# Designing a nanobody against nitroreductase NfnB

A phenylalanine in a loop of NfnB, a nitroreductase from Pseudomonadota, marks the site explored here. Acidic residues and a lysine follow along the chain, while nearby helices supply hydrophobic and basic side chains. The binder is a nanobody, whose three recognition loops are CDR1, CDR2 and CDR3. All structures and binding effects below are model predictions, and none is an experimental finding.

Target sequence: MKVSEALDTRITCRAYTDQPVEAEKINRILQSAARSPSGGNLQPWHVWAIGGEKLAEFRSIVQSKIVDNPFGDGATEYDIYPKELSEPYKARRAKCGEDMYASINVAREDKAERQKHFNRNFDLFGAPAAMFFAIDRQMGLGQWSDLGMYIQSIMLMAREEGLHTAPQEAWALWYKTIGEFLAIPDNLMFFCGMGIGYMDENAPINTLRTDRADFNEYAHIEGF

Starting nanobody: EVQLVESGGGLVQAGGSLGLSCSASGLYFFASIMGWYRQAPGKQREFVARISSLGSTDYADTVKGRFTISRDNAKNTVYLQMNSLKPEDTAVYYCSSDFMGIFDYWGQGTLVTVSS

Residues are numbered sequentially along each chain, without an antibody numbering scheme. Each step makes substitutions in the template, meaning the best design so far, and is judged against it.

## Step 1: Phe30Asp and Ile33Tyr

Is this binder improved by Phe30Asp and Ile33Tyr in CDR1? It appears not; predicted binding worsens sharply.

In the template, Phe30 lies against the target's Phe71, Gly72, Gly74, Ala75, Thr76 and Leu173, while Ile33 meets target Lys83. The variant cannot be placed reliably on the target. A carboxylate may suit that largely nonpolar patch poorly, and tyrosine may crowd the lysine, but their effects cannot be separated.

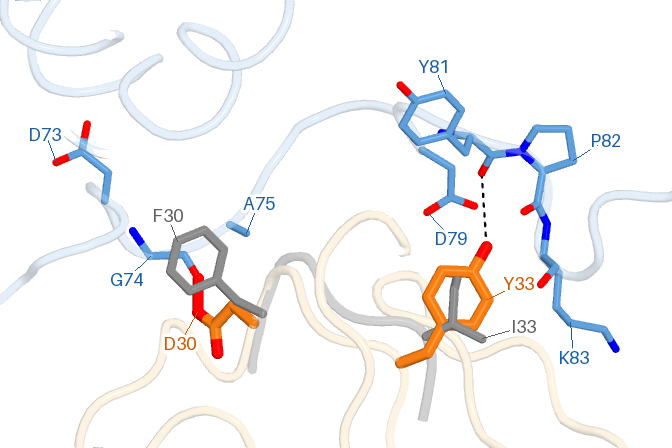
Phe30Asp and Ile33Tyr near target Gly74, Ala75 and Lys83, with old side chains gray, new ones orange and target residues blue. Each close-up shows one of several predicted models, with close polar atoms joined by dashes; the text counts only contacts that most of the models share.

## Step 2: Gly101Leu

Would Gly101Leu in CDR3 make the binder better? Probably not; predicted binding looks worse.

Glycine only grazes target Arg93. Leucine reaches the target's Tyr81, Leu85 and Arg93, and the backbone of binder Met100 gains a hydrogen bond to Arg93. These gains do not explain the decline; perhaps the loop needs glycine's backbone freedom.

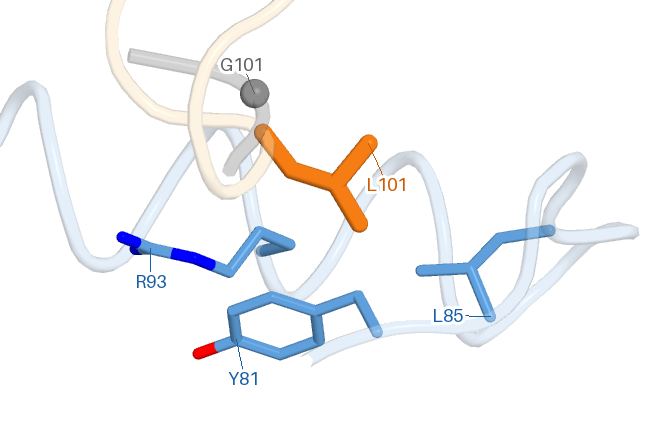
Gly101Leu with target Tyr81, Leu85 and Arg93.

## Step 3: Gly26Ser

Should I prioritize Gly26Ser in CDR1 when choosing which binders to make? No; binding is predicted to fall.

Glycine brushes target Phe71, and serine makes no lasting contact. Binder Tyr28 loses its hydrogen bond to target Asn119 and its contact with Leu173, while binder Ser53 loses a backbone hydrogen bond to Asp79. Replacing the glycine may shift CDR1 and, with it, the nanobody's seating.

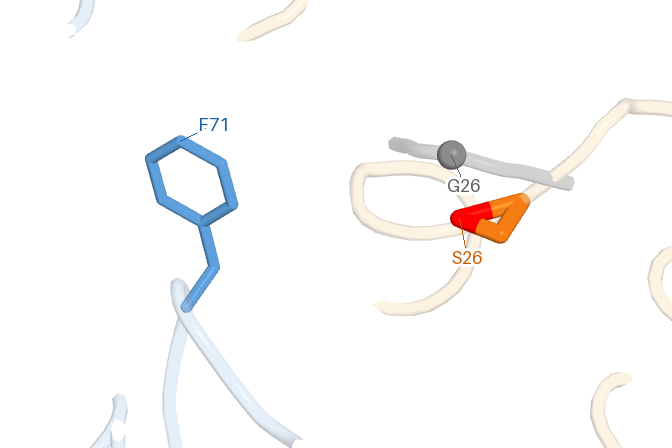
Gly26Ser beside target Phe71.

## Step 4: Phe30Ile

Briefly, what does Phe30Ile do to binding? It is predicted to impair it severely.

The template's ring spans the target loop from Phe71 to Thr76 and reaches Leu173. With isoleucine, no dependable binding arrangement emerges. Hydrophobicity alone seems insufficient, possibly because a short, branched side chain cannot lie flat along this glycine-rich stretch.

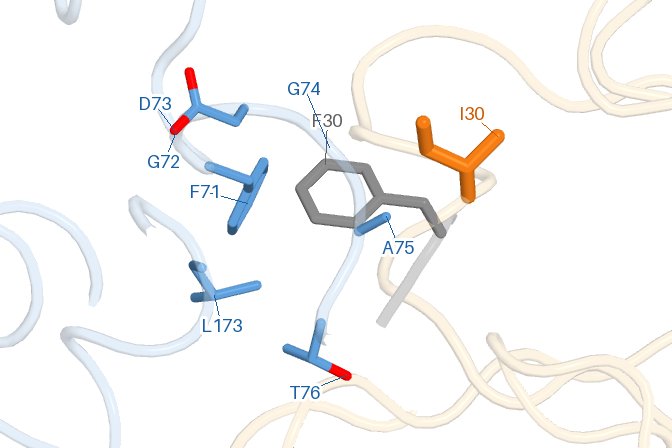
Phe30Ile with target residues Phe71 through Thr76 and Leu173.

## Step 5: Leu27Ile

If Leu27Ile were adopted in CDR1, would it be worth keeping? Yes, predicted binding improves with it.

Both side chains make only glancing contact with target Phe71, so the contacts do not explain the gain. Isoleucine branches closer to the backbone and might steady the loop carrying the binder's Tyr28 and Phe30. This design becomes the template.

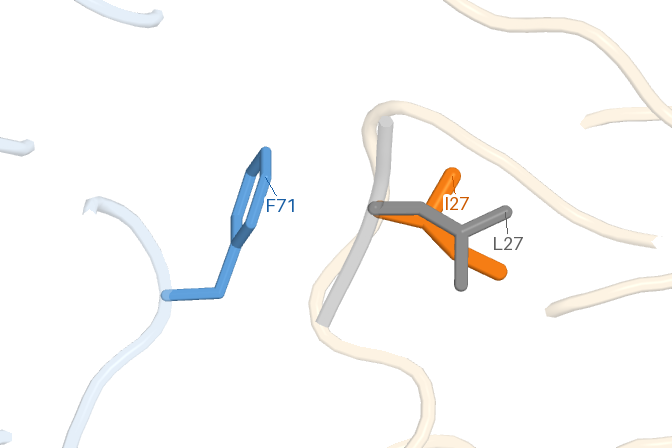
Leu27Ile beside target Phe71.

## Step 6: Leu54Asp and Phe99Ile

How do Leu54Asp in CDR2 and Phe99Ile in CDR3 rate as a modification? Very harmful to predicted binding, most likely.

Leu54 rests on the target's Glu77, Tyr78 and Asp79, and Phe99 on its Phe118 and Leu173. The variant's position on the target is uncertain. Aspartate could be repelled by the acidic loop, and isoleucine could cover the hydrophobic patch less well; either or both may be responsible.

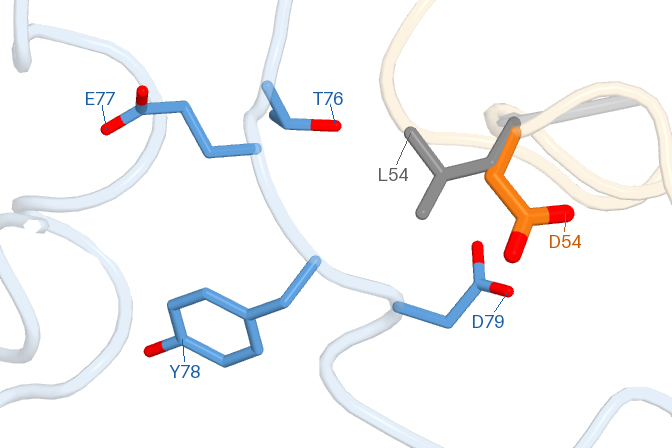
Leu54Asp near target Glu77, Tyr78 and Asp79, with the variant laid onto the earlier design's pose.

## Step 7: Phe30Leu

Is this binder improved by Phe30Leu? It appears not; predicted binding is much worse.

Leucine is shaped more like phenylalanine than isoleucine is, yet again no trustworthy complex is predicted. Neither aliphatic side chain replaces the ring, which suggests that the surface formed by the target's Phe71 loop and Leu173 prefers a flat partner.

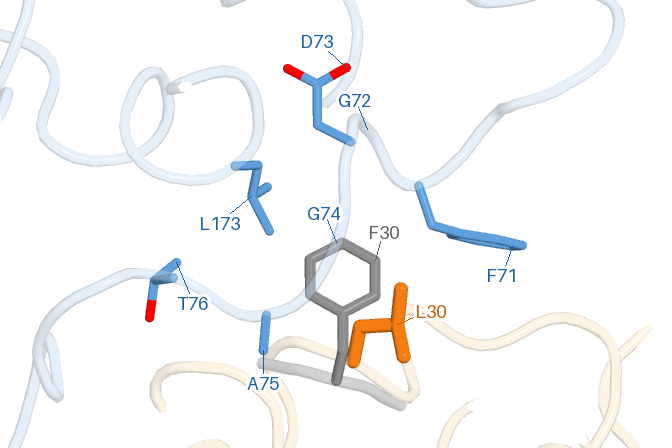
Phe30Leu with target residues Phe71 through Thr76 and Leu173.

## Step 8: Ile27Leu and Asp58Lys

Would Ile27Leu with Asp58Lys in CDR2 make the binder better? Probably not; predicted binding looks far worse.

Position 27 still just skims target Phe71. Asp58 forms a salt bridge with target Lys83, whereas Lys58 pairs with Glu84 and still lies against Lys83. Binder Arg50 loses contact with Lys83, and the binder's Tyr28 and Leu54 each trade a contact for a hydrogen bond. Restoring Leu27 undoes step 5, and crowding of positive charges may add to the cost.

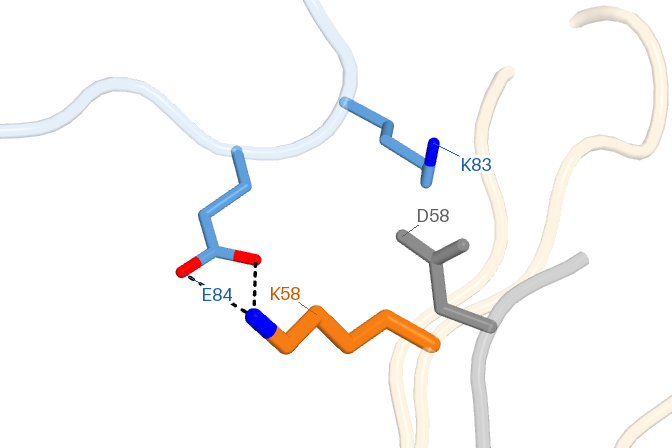
Asp58Lys with target Lys83 and Glu84.

## Step 9: Tyr28Val and Asp58Glu

Should I prioritize Tyr28Val in CDR1 together with Asp58Glu? No; binding is predicted to fall steeply.

Tyr28 touches the target's Phe71, Gln115, Phe118 and Leu173 and hydrogen-bonds to Gln115 and Asn119. Valine keeps only Phe71. Glu58 still touches target Lys83, but loses the salt bridge and approaches the like-charged Glu84. Both changes plausibly hurt, in unknown shares.

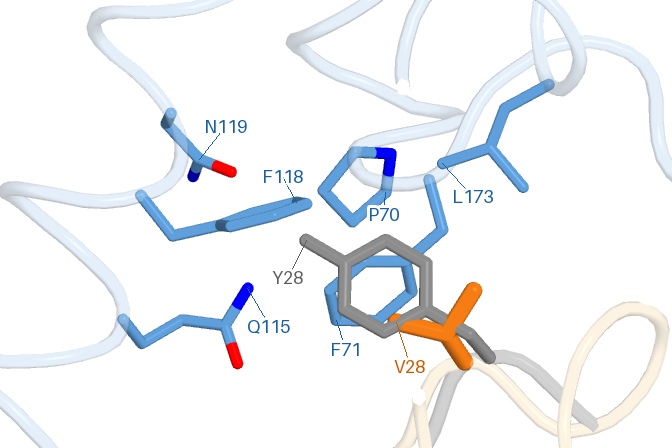
Tyr28Val with target Phe71, Gln115, Phe118, Asn119 and Leu173.

## Step 10: Ser52Met

In short, how does Ser52Met in CDR2 affect binding? The prediction is a large loss.

Serine hydrogen-bonds to target Asp79 and touches Lys83. Methionine touches both but forms no such bond. The binder's Ile33 and Ser56 lose their hold on Lys83, and its Asp58 ends up near target Glu84. The longer side chain seems to disrupt a close-fitting polar network.

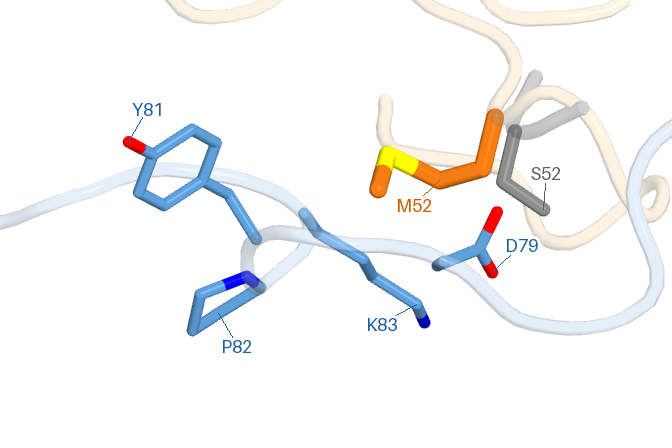
Ser52Met with target Asp79, Tyr81, Pro82 and Lys83.

## Step 11: Ser53Gly and Met100Trp

If Ser53Gly in CDR2 and Met100Trp in CDR3 were adopted, would they be worth keeping? Yes, binding is expected to improve.

Gly53 gives up serine's hydrogen bonds to target Asp79. Trp100 keeps methionine's contacts with the target's Ile80, Tyr81 and Phe118, extends to Ala170 and Leu173, and hydrogen-bonds through its backbone to Arg93. Binder Phe103 loses contact with Phe118. The broad indole may fill this hydrophobic hollow better, but neither substitution is tested alone. Both join Ile27 in the template.

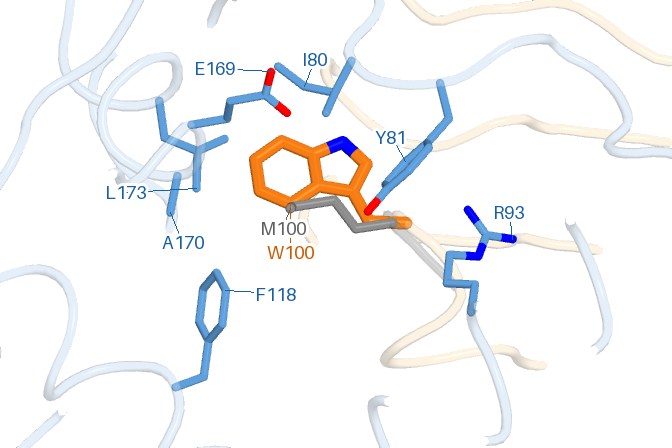
Met100Trp with target Ile80, Tyr81, Arg93, Phe118, Ala170 and Leu173.

## Step 12: Ile27Trp

How does Ile27Trp rate as a change to binding? Harmful, according to the prediction.

Tryptophan turns a marginal contact with target Phe71 into packing against Pro70 and Phe71, and the backbone of binder Asp104 hydrogen-bonds to target Lys111. However, the binder's Tyr28 and Phe99 both lose target Leu173. Bulk at the edge may pull these rings out of position.

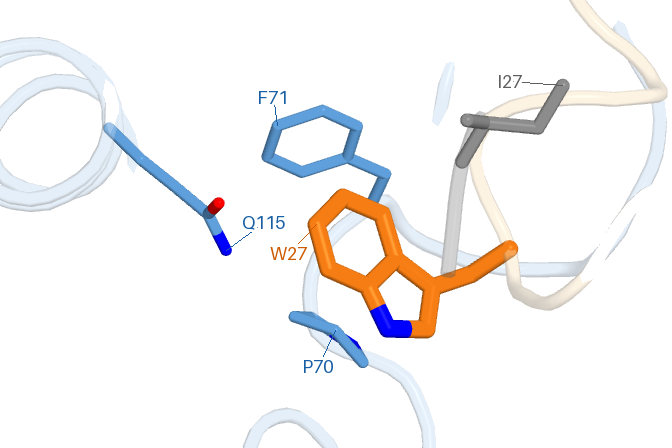
Ile27Trp with target Pro70, Phe71 and Gln115, the old binder laid onto the new pose.

## Step 13: Phe30His

Is this binder improved by Phe30His? It appears not; predicted binding stays about the same.

Histidine retains contact with the target's Phe71, Gly74, Ala75 and Leu173, loses Thr76, and adds a hydrogen bond to the Phe71 backbone. Set beside isoleucine and leucine, this suggests that a flat ring matters more than hydrophobicity here. The template keeps Phe30.

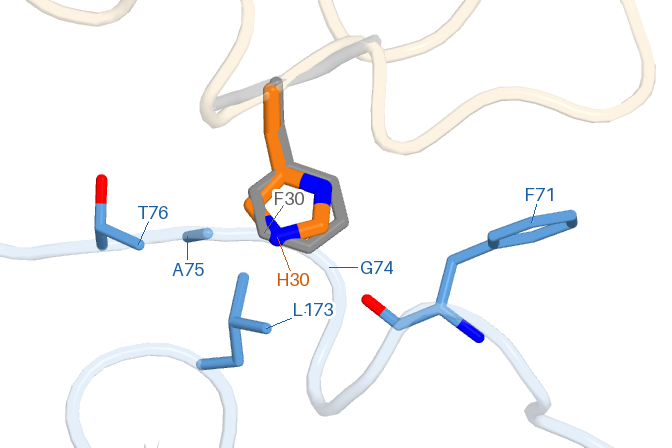
Phe30His with target Phe71, Gly74, Ala75, Thr76 and Leu173.

## Step 14: Arg50Tyr

Would Arg50Tyr in CDR2 make the binder better? Probably not; it looks worse in the prediction.

Arginine touches target Lys83 and forms a salt bridge with Glu84, while tyrosine merely leans on Glu84. Binder Phe103 regains target Phe118, but binder Asp58 now sits close to Glu84. Arginine probably both binds the glutamate and offsets the neighboring negative charge.

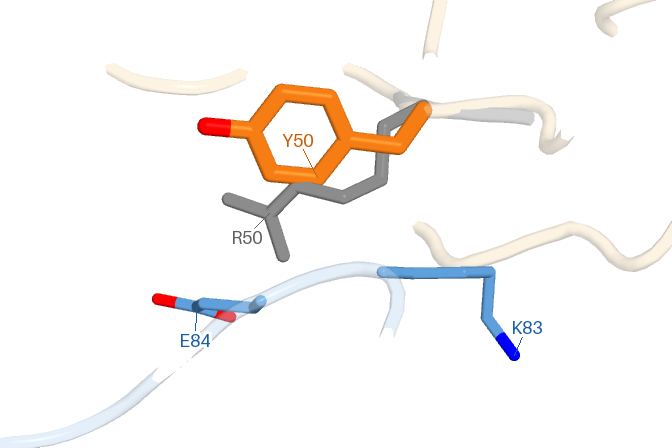
Arg50Tyr with target Lys83 and Glu84.

## Step 15: Tyr28Asp

Should I prioritize Tyr28Asp? No; predicted binding drops sharply.

Aspartate keeps target Phe71 but loses tyrosine's contacts with Phe118 and Leu173 and its hydrogen bond to Gln115. Binder Phe30 also loses Phe71 and Leu173, and binder Ser52 loses Lys83, although Asp104 gains a backbone hydrogen bond to target Lys111. Like valine, aspartate seems too short to bridge the target's loop and helices.

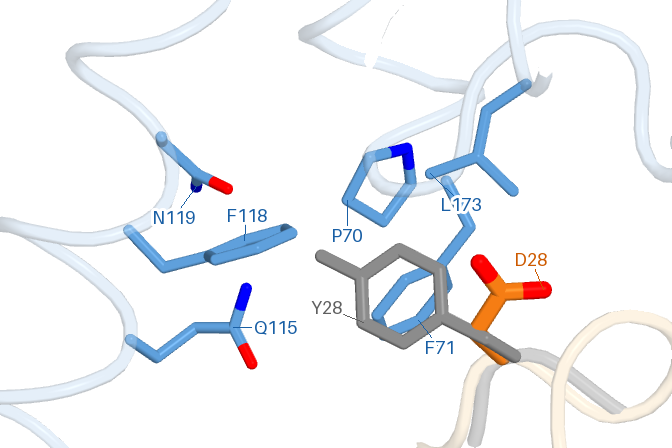
Tyr28Asp with target Phe71, Gln115, Phe118 and Leu173.

## Step 16: Gly101Arg and Ile102Asp

Briefly, what do Gly101Arg and Ile102Asp in CDR3 do to binding? They are predicted to impair it.

Arg101 lies against target Ala94 and the like-charged Arg93, which glycine only grazes. Asp102 exchanges isoleucine's contact with target Phe118 for a salt bridge to Arg114 and hydrogen bonds to the target's Tyr101 and Lys111, but sits near its Glu98. Binder Phe103 regains Phe118, while Trp100 loses its Arg93 bond and Leu173 contact, and Tyr105 loses Lys111. The new polar pairings apparently fail to repay these costs, though neither substitution can be singled out.

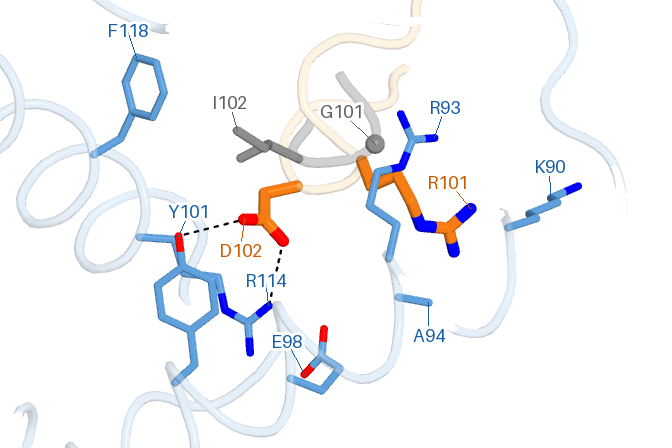
Gly101Arg and Ile102Asp with target Arg93, Ala94, Glu98, Tyr101, Arg114 and Phe118.

## What this target wants

The best design is the template from step 11, carrying Leu27Ile, Ser53Gly and Met100Trp. It is predicted to bind better than the starting nanobody, with a confidently modelled interface.

Final nanobody: EVQLVESGGGLVQAGGSLGLSCSASGIYFFASIMGWYRQAPGKQREFVARISGLGSTDYADTVKGRFTISRDNAKNTVYLQMNSLKPEDTAVYYCSSDFWGIFDYWGQGTLVTVSS

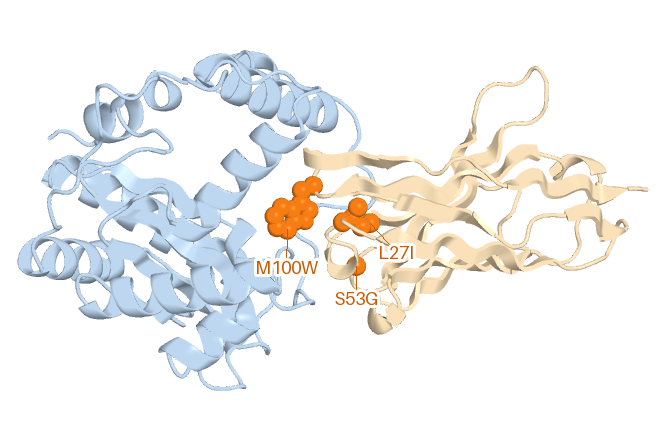
The final complex, with the target pale blue, the binder pale orange and side chains that differ from the start as orange spheres.

The predictions favor aromatic side chains around the target's Phe71, Phe118 and Leu173. Binder position 28 suits tyrosine, with its reach and its hydrogen bond to Gln115. Position 30 suits a flat ring, phenylalanine or histidine. Phe99, Trp100 and Ile102 cover the neighboring hydrophobic surface, though they are varied only in paired substitutions and Trp100 arrives with Gly53. At the CDR3 edge, binder Asp98 pairs with target Arg93.

Around the target's Asp79, Lys83 and Glu84, the predictions favor a close polar fit: a small hydrogen-bonding serine at binder position 52, arginine at 50 and, less certainly, aspartate at 58. They also favor isoleucine at 27 and glycine at 26 and 101, despite their slight contact with the target.

They disfavor short side chains at 28, aliphatic ones at 30, bulk at 27, 52 or 101, and like charges brought together. Added contacts alone do not ensure better predicted binding, especially when they come at the expense of the aromatic cluster.